The target was a PqqD family protein from Thermoprotei: MLGFEEIKSKKPLKQGIELGVEGENYIVSLDEERTYALSLSAYYVWQMCEGTKNVEELIHQISEELKASPEATLSEEELREPVTLILNQLAEVGLIKFVD

The starting binder was a nanobody, numbered sequentially along its chain: QVQLQESGGGLVQPGGSLRLSCAASGFTFSDYVMSWVRQAPGEGREWVSYISSSGGNTYYADSVKGRFTIARDNVKNTLYLLMDSLKSDDTAVYYCARLEYGKEVINYTILRYVWGQGTQVTVSS

In silico complex, binder last:
């Protein structure tokens, strides 16, 4: 698992397709043998991975969008660890790849 | 014991219609996301359609969008695939599948497919 400093300049690009929503889970699939139910947080990050922004820019964007949330209190700095965890997990299962 | 039994396959002419059924037993059908998957001769499996546990959300592969309709009856525990405007490329064994929740980690859960026996659909001129 890579830390924020190791991935901050890499550009994540989402892989796979959205199959749908089931309850509070977001179903995404690479194929019939690699299908996942993502949490809201993981899905939110995955959706943003369009290969055009690096991780630092994505975290900044997340921070700005959370300002509209009534429950959002995490600073951009505090978002680094949870977003880095999500990106590592998505990469581990092939739902993102890092492009340069 | 989970059981998925497909029926309704057969031989049909191009442009024809067919309705597949999948009788489910051994589990609470209304709790599960269901799918249709097909396998043409000499090919790998291709997902066809997906339906949420309630039936409220449906999704289709591009190759069948606009021609096929997935539906479910949670009272009769039955999954359906209504196929219209059939083409020779639709020839395949069609499988009913239940998505089963497997290993869960903090941000995602791995899903697995539980497959039925399959029903043959042949579209031939």
């Amino acid at each position: 698992m890579l830390g924020f400093e190791e991935i901050k300049s890499k550009k994540p690009l989402k892989q796979g397709i959205e199959l749908g929503v089931e309850g509070e889970n977001y179903i995404v699939s690479l194929d019939e043998e690699r299908t996942y139910a993502l949490s809201l947080s993981a899905y939110y990050v995955w959706q943003m991975c369009e290969g055009t922004k690096n991780v630092e820019e994505l975290i900044h964007q997340i921070s700005e969008e959370l300002k509209a949330s009534p429950e959002a209190t995490l600073s951009e700095e505090e978002l680094r660890e949870p977003v880095t965890l999500i990106l590592n997990q998505l990469a581990e299962v092939g739902l993102i790849k890092f492009v340069d | 014991q989970v059981q998925l039994q497909e029926s309704g396959g057969g031989l049909v002419q191009p442009g024809g219609s067919l309705r597949l059924s999948c009788a489910a037993s051994g589990f609470t059908f209304s709790d599960y996301v269901m799918s249709w998957v097909r396998q043409a001769p000499g090919e790998g499996r291709e997902w066809v359609s997906y339906i949420s546990s309630s039936g409220g959300n449906t999704y289709y592969a591009d190759s069948v969008k606009g021609r096929f309709t997935i539906a479910r009856d949670n009272v009769k525990n039955t999954l359906y695939l209504l196929m219209d405007s059939l083409k020779s490329d639709d020839t395949a064994v069609y499988y009913c599948a239940r998505l089963e929740y497997g290993k869960e980690v903090i941000n995602y859960t791995i899903l697995r497919y539980v497959w039925g026996q399959g029903t043959q659909v042949t579209v031939s001129s």

All structures were modelled and all outcomes predicted from a computed interface score; nothing was measured.

The first step made Tyr108Gly, Leu111Lys and Arg112Ser in the binder's CDR3. Tyr108 had rested against target Tyr36, Leu38, Gln89 and Val93, and Leu111 against target Ile27 and the Thr35–Ala37 strand, while Arg112 had no lasting partner. The variant scored far below the starting design, which remained the template. It could not be placed reliably, probably because a ring was removed and a charge entered a largely nonpolar site.

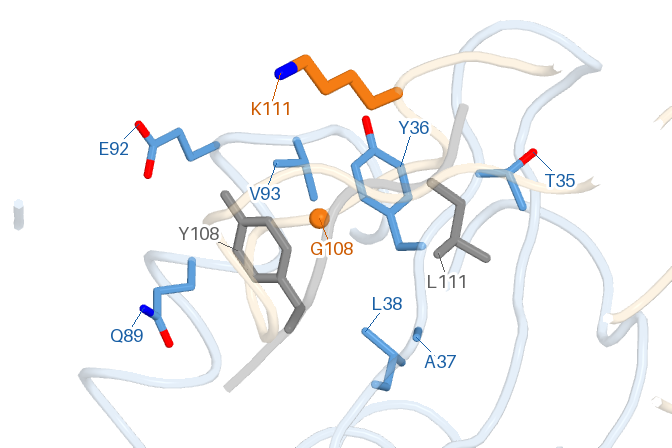
Leu111Lys and Tyr108Gly overlaid on the template pose near target Tyr36 and Leu38, with old side chains gray, new ones orange and target residues blue. Each close-up shows one of several predicted models, with close polar atoms joined by dashes; only those that persist from model to model count as bonds in the text.

Asn107Ser and Leu111Ala came next. Asn107 had hydrogen-bonded to target Ser39 and Gln89, and Leu111 had paired its backbone with target Thr35. A large loss was predicted, with no dependable binding pose. The shorter side chains may have given too little support to the pairing between CDR3 and the target backbone.

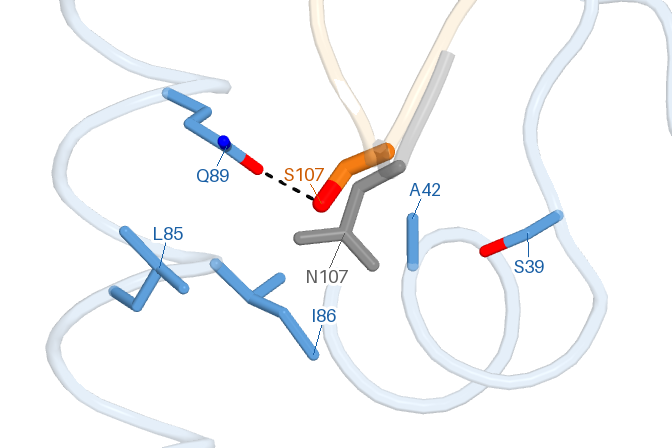
Asn107Ser beside target Ser39, Ile86 and Gln89.

The third step combined Asn107Leu, at the contact with target Ser39 and Gln89, with Tyr50Asp in CDR2, where the ring had covered target Leu19 and Ile27. The pair was predicted to be severely damaging. The interface was unresolved, but leucine cannot form side-chain hydrogen bonds, and aspartate presumably suited its aliphatic neighbours poorly.

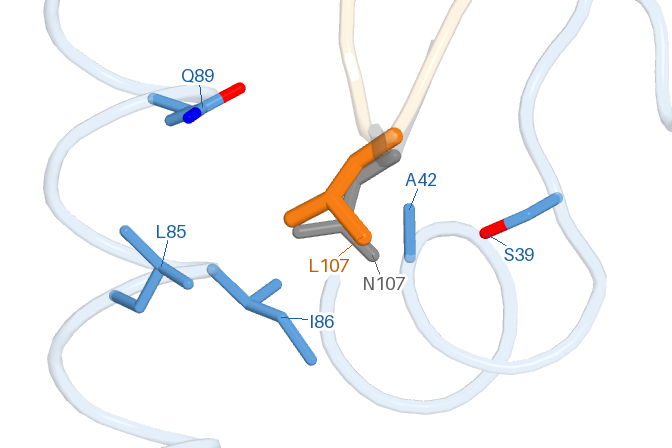
Asn107Leu among target Ser39, Ala42 and Gln89.

Ser52Arg, Tyr101Thr and Asn107Trp were then applied together. Unlike the hydrogen-bonded Asn107, Ser52 had only grazed target Val21 and Glu22, and Tyr101 target Glu22, Asn25 and Ala37. By the score, the result was far inferior. No clear pose emerged; excess bulk at binder position 52 or 107 was a possible cause.

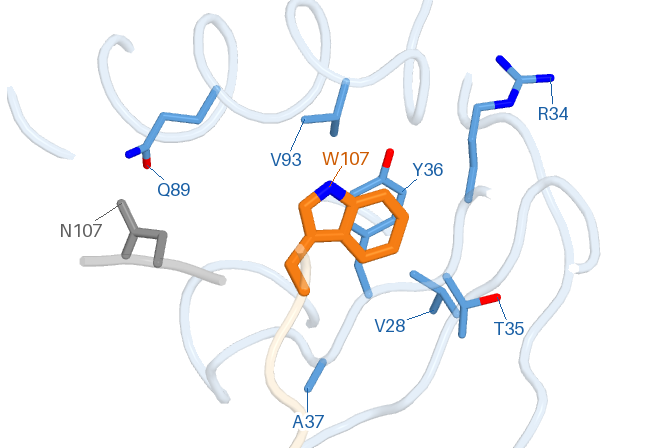
Asn107Trp overlaid on the template pose, with target Tyr36, Ala37 and Gln89.

In the fifth step, Tyr50Val and Tyr108Trp replaced the rings lying against target Leu19 and Ile27 and against target Tyr36, Leu38, Gln89 and Val93, respectively. This variant scored far below the template, and its placement was uncertain. Valine may have been too short for the first site, or tryptophan too large for the second.

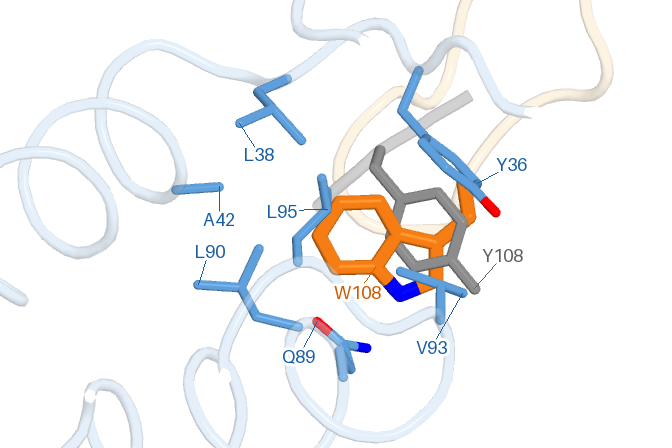
Tyr108Trp among target Tyr36, Leu38, Gln89 and Val93.

Tyr50Phe and Asn57Ser, both in CDR2, altered the ring over target Leu19 and Ile27 and a residue that had brushed target Val21. A large gain was predicted, and the variant became the template. Phe50 kept the tyrosine's contacts and added target Gly20 and Val21, whereas Ser57 had no persistent partner. Binder Tyr59 now lay against target Val21 and binder Leu99 against target Ile27, although binder Trp47 left target Ile17. Removing the hydroxyl plausibly let the ring settle onto this nonpolar patch, but neither substitution was tested alone.

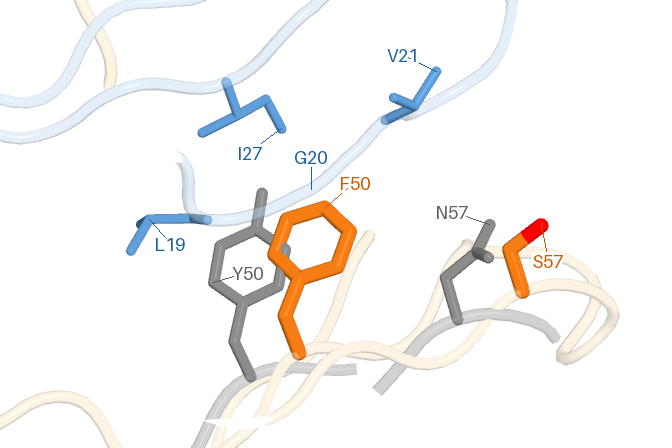
Tyr50Phe and Asn57Ser facing target Leu19, Gly20, Val21 and Ile27.

The seventh step introduced Ser53Phe and Tyr113Arg. Ser53 had hydrogen-bonded to target Glu22 through both backbone and side chain, and Tyr113 had leaned on target Glu32 and Thr35. The combination was predicted to be highly damaging. No trustworthy complex was obtained, and loss of the serine hydroxyl beside the carboxylate may have contributed.

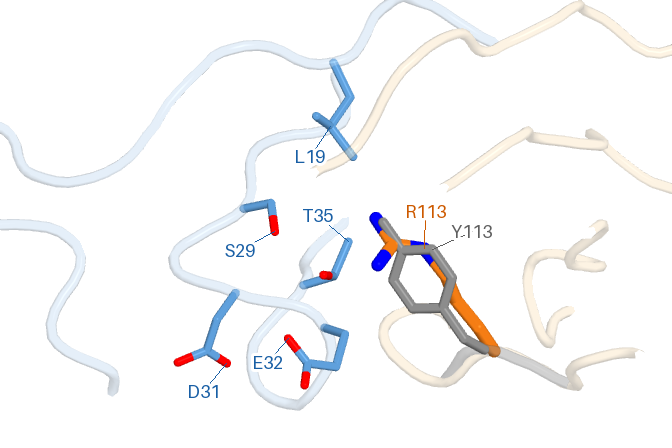
Tyr113Arg overlaid on the template pose near target Glu32 and Thr35.

Tyr59Phe was next paired with Tyr101Ala. Tyr59 had lain along target Leu19–Val21 and hydrogen-bonded to the Val21 backbone, while Tyr101 had made only glancing contact. The variant scored below the template. Phe59 touched target Glu18 and Leu19 without a hydrogen bond, Ala101 had no steady partner, and binder Leu99 lost target Ile27. This suggested that a polar link to the strand's backbone was useful, although Tyr101Ala may have shared responsibility.

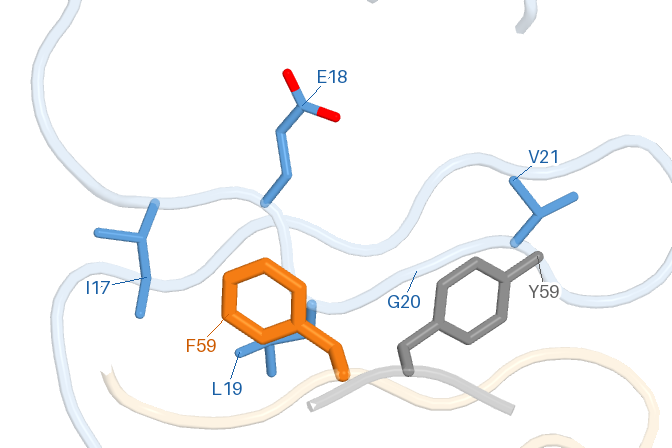
Tyr59Phe along target Glu18, Leu19, Gly20 and Val21.

The ninth step made Ile110Gly and Leu111Ile. Ile110 had contacted target Tyr36, and Leu111 target Ile27 and Thr35–Ala37. The predicted loss was large, and the binding mode was undefined. Glycine may have loosened the loop, or isoleucine's branch near the backbone may have fitted the leucine site poorly.

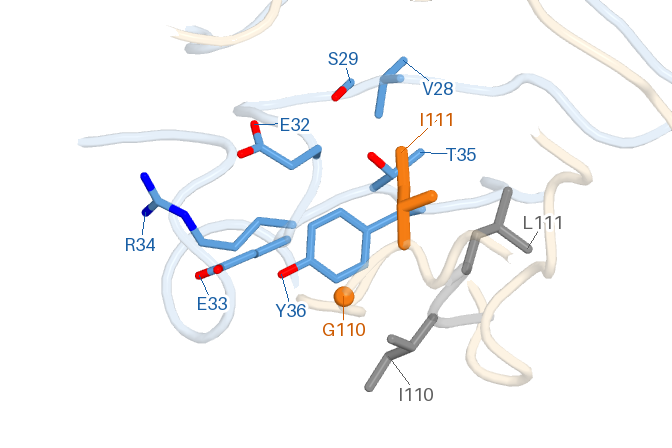
Leu111Ile and Ile110Gly overlaid on the template pose by target Thr35 and Tyr36.

Phe50Tyr, Asn107Ser and Tyr108Phe followed. Phe50 had covered target Leu19–Val21 and Ile27, Asn107 had bonded to target Ser39 and Gln89, and Tyr108 had bridged target Tyr36 and Leu38 to the helix bearing Gln89 and Val93. The design was far inferior by the score and lacked a reliable pose. Restoring the hydroxyl at position 50 may have undone the earlier gain, but its effect could not be separated from the CDR3 changes.

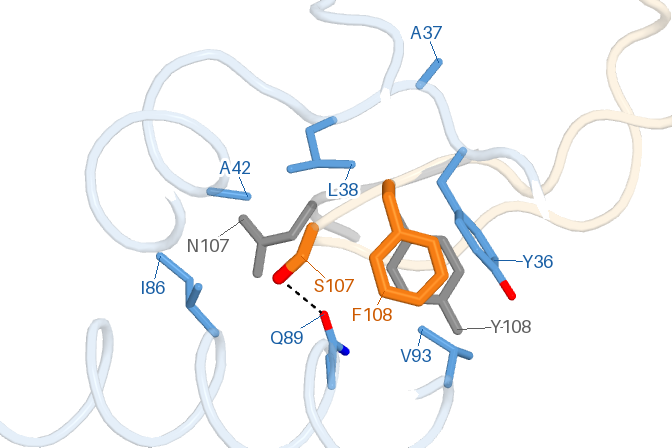
Asn107Ser and Tyr108Phe near target Tyr36, Leu38, Ile86 and Gln89.

The eleventh step combined Phe50Leu, Leu111Arg and Tyr113Phe. Phe50 and Leu111 had both touched target Ile27, and Tyr113 had met target Glu32 and Thr35. The variant scored far below the template. Its contacts could not be assigned, though a charge in the Leu111 site and loss of the ring at position 50 were plausible causes.

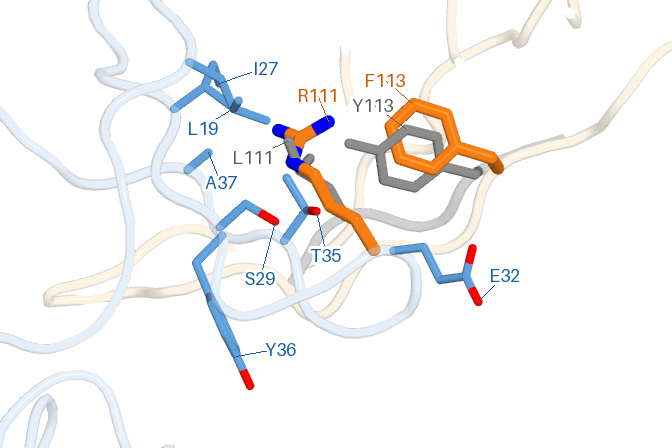
Leu111Arg and Tyr113Phe with target Ile27, Glu32 and Thr35.

Val33Ile in CDR1 was then joined by Ile110Glu and Tyr113Ile. Val33 had contacted target Glu22, Ile110 target Tyr36, and Tyr113 target Glu32 and Thr35. The set was predicted to be advantageous and was carried forward. Ile33 additionally reached target Ile27, Glu110 stayed against target Tyr36, and Ile113 retained only target Glu32. Binder Trp47 gained a hydrogen bond to target Ser29 and contact with Glu32, and binder Ser57 bonded to the target Val21 backbone. Meanwhile, binder Tyr59 lost target Gly20 and Val21, and binder Leu99 lost target Ile27. The longer reach of Ile33 or the new hydrogen bonds may have outweighed these losses.

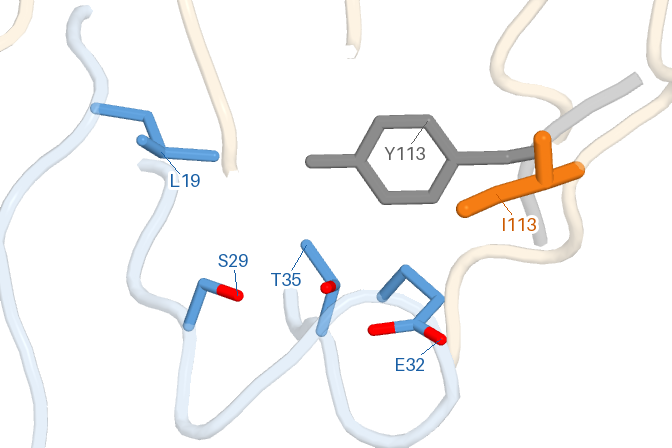
Tyr113Ile beside target Ser29, Glu32 and Thr35.

The thirteenth step made Ser53Tyr, Tyr59Asn and Thr109Asp. Ser53 had bonded to target Glu22, Tyr59 had rested on target Leu19, and Thr109 had paired backbones with target Ala37. A large predicted loss resulted, without a settled pose. A ring at position 53 may have crowded the glutamate, or aspartate, which disfavours extended strands, may have disturbed the pairing.

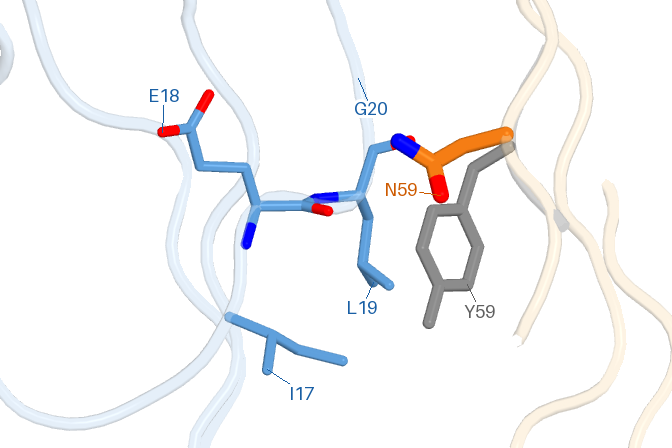
Tyr59Asn overlaid on the template pose near target Glu18 and Leu19.

Ser57Arg, Tyr59Asn and Tyr101Gln were examined next. In the template, Ser57 had bonded to the target Val21 backbone, Tyr59 had touched target Leu19, and Tyr101 target Ala37. This design was superior by the score and became the template. Asn59 hydrogen-bonded to the backbone of target Glu18 and Leu19 while still lying against Leu19; Arg57 merely skimmed target Val21, and Gln101 had no regular partner. Binder Phe50 and Leu111 regained target Val21 and Ala37, respectively, and binder Trp47 lost target Glu32. The amide's backbone bonds offered the likeliest explanation, which also pointed to the other substitutions as the trouble in the preceding step.

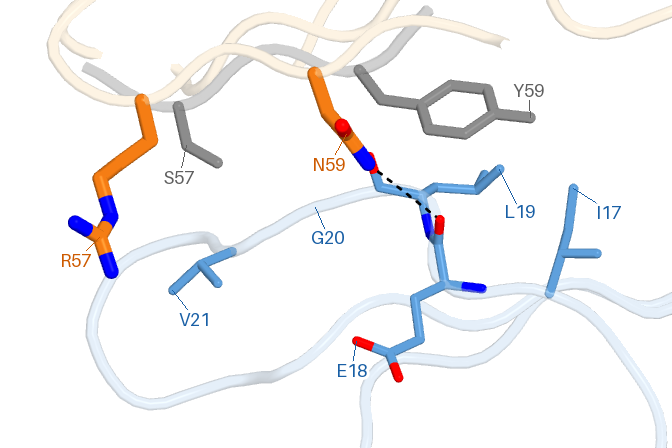
Tyr59Asn and Ser57Arg along target Glu18, Leu19 and Val21.

The fifteenth step introduced Val105Ala, Tyr108His and Glu110Arg. Val105 had scarcely reached target Gln89, Tyr108 had sat among target Tyr36, Leu38, Gln89 and Val93, and Glu110 against target Tyr36. The variant scored far below the template. His108 made only faint contact, and binder Asn107 lost a backbone hydrogen bond to target Ser39 and its contact with target Ile86. Arg110 kept target Tyr36 and bonded to the target Glu33 backbone. The smaller, more polar histidine probably underfilled its site and unsettled its neighbour.

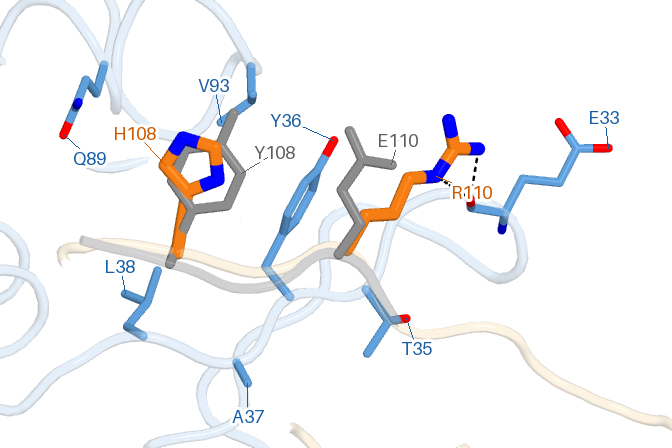
Tyr108His and Glu110Arg with target Glu33, Tyr36, Gln89 and Val93.

Ser53Tyr, Arg57Lys and Thr109Asn then changed the residues that had bonded to target Glu22, skimmed target Val21 and paired with target Ala37, respectively. Together they were predicted to be severely damaging, and no convincing pose was found. As before, a bulky residue at position 53 or a poorer strand former at position 109 could have been responsible.

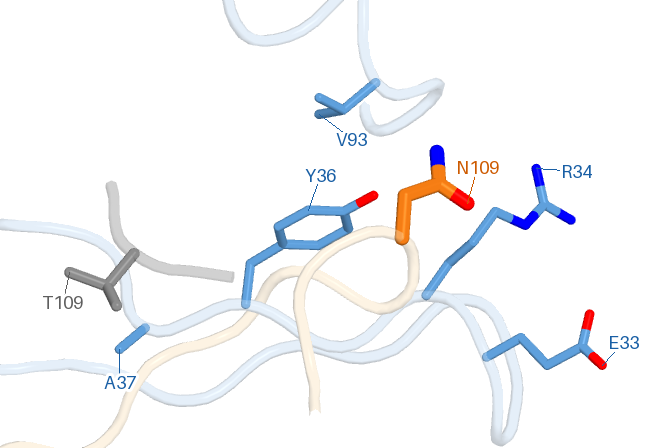
Thr109Asn overlaid on the template pose near target Tyr36 and Ala37.

The best design was that of the fourteenth step, which scored far above the start and had a confidently modelled interface. Relative to the start, it carried Val33Ile, Tyr50Phe, Asn57Arg, Tyr59Asn, Tyr101Gln, Ile110Glu and Tyr113Ile: QVQLQESGGGLVQPGGSLRLSCAASGFTFSDYIMSWVRQAPGEGREWVSFISSSGGRTNYADSVKGRFTIARDNVKNTLYLLMDSLKSDDTAVYYCARLEQGKEVINYTELRIVWGQGTQVTVSS

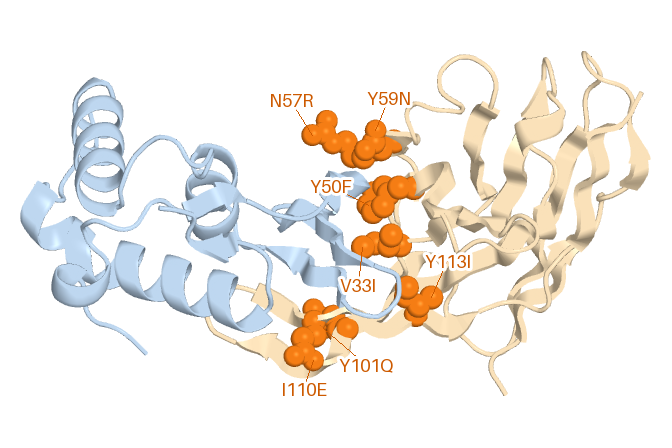
The final complex, with the target pale blue, the binder pale orange and side chains differing from the start as orange spheres.

Overall, the predictions favoured a CDR3 that paired its backbone with target Thr35, Ala37 and Ser39. This segment carried a small amide, Asn107, for target Gln89; a tyrosine, Tyr108, between strand and helix; the strand-forming Thr109; and a nonpolar Leu111 against target Ile27. Around target Leu19 and Ile27, the favoured binder presented hydrophobic Phe50 and Ile33, flanked by small hydrogen-bonding residues: Ser53 for target Glu22 and Asn59 for the target backbone. Framework Trp47 covered target Leu19, while binder Arg45, Ile113 and Trp115 met target Glu32.

Binder positions 57, 101, 110 and 113 accepted quite different side chains. The predictions argued against replacing binder Asn107, Tyr108, Thr109 or Leu111, removing the ring at position 50, or adding one at position 53, although each of these inferences rested on substitutions made in combination.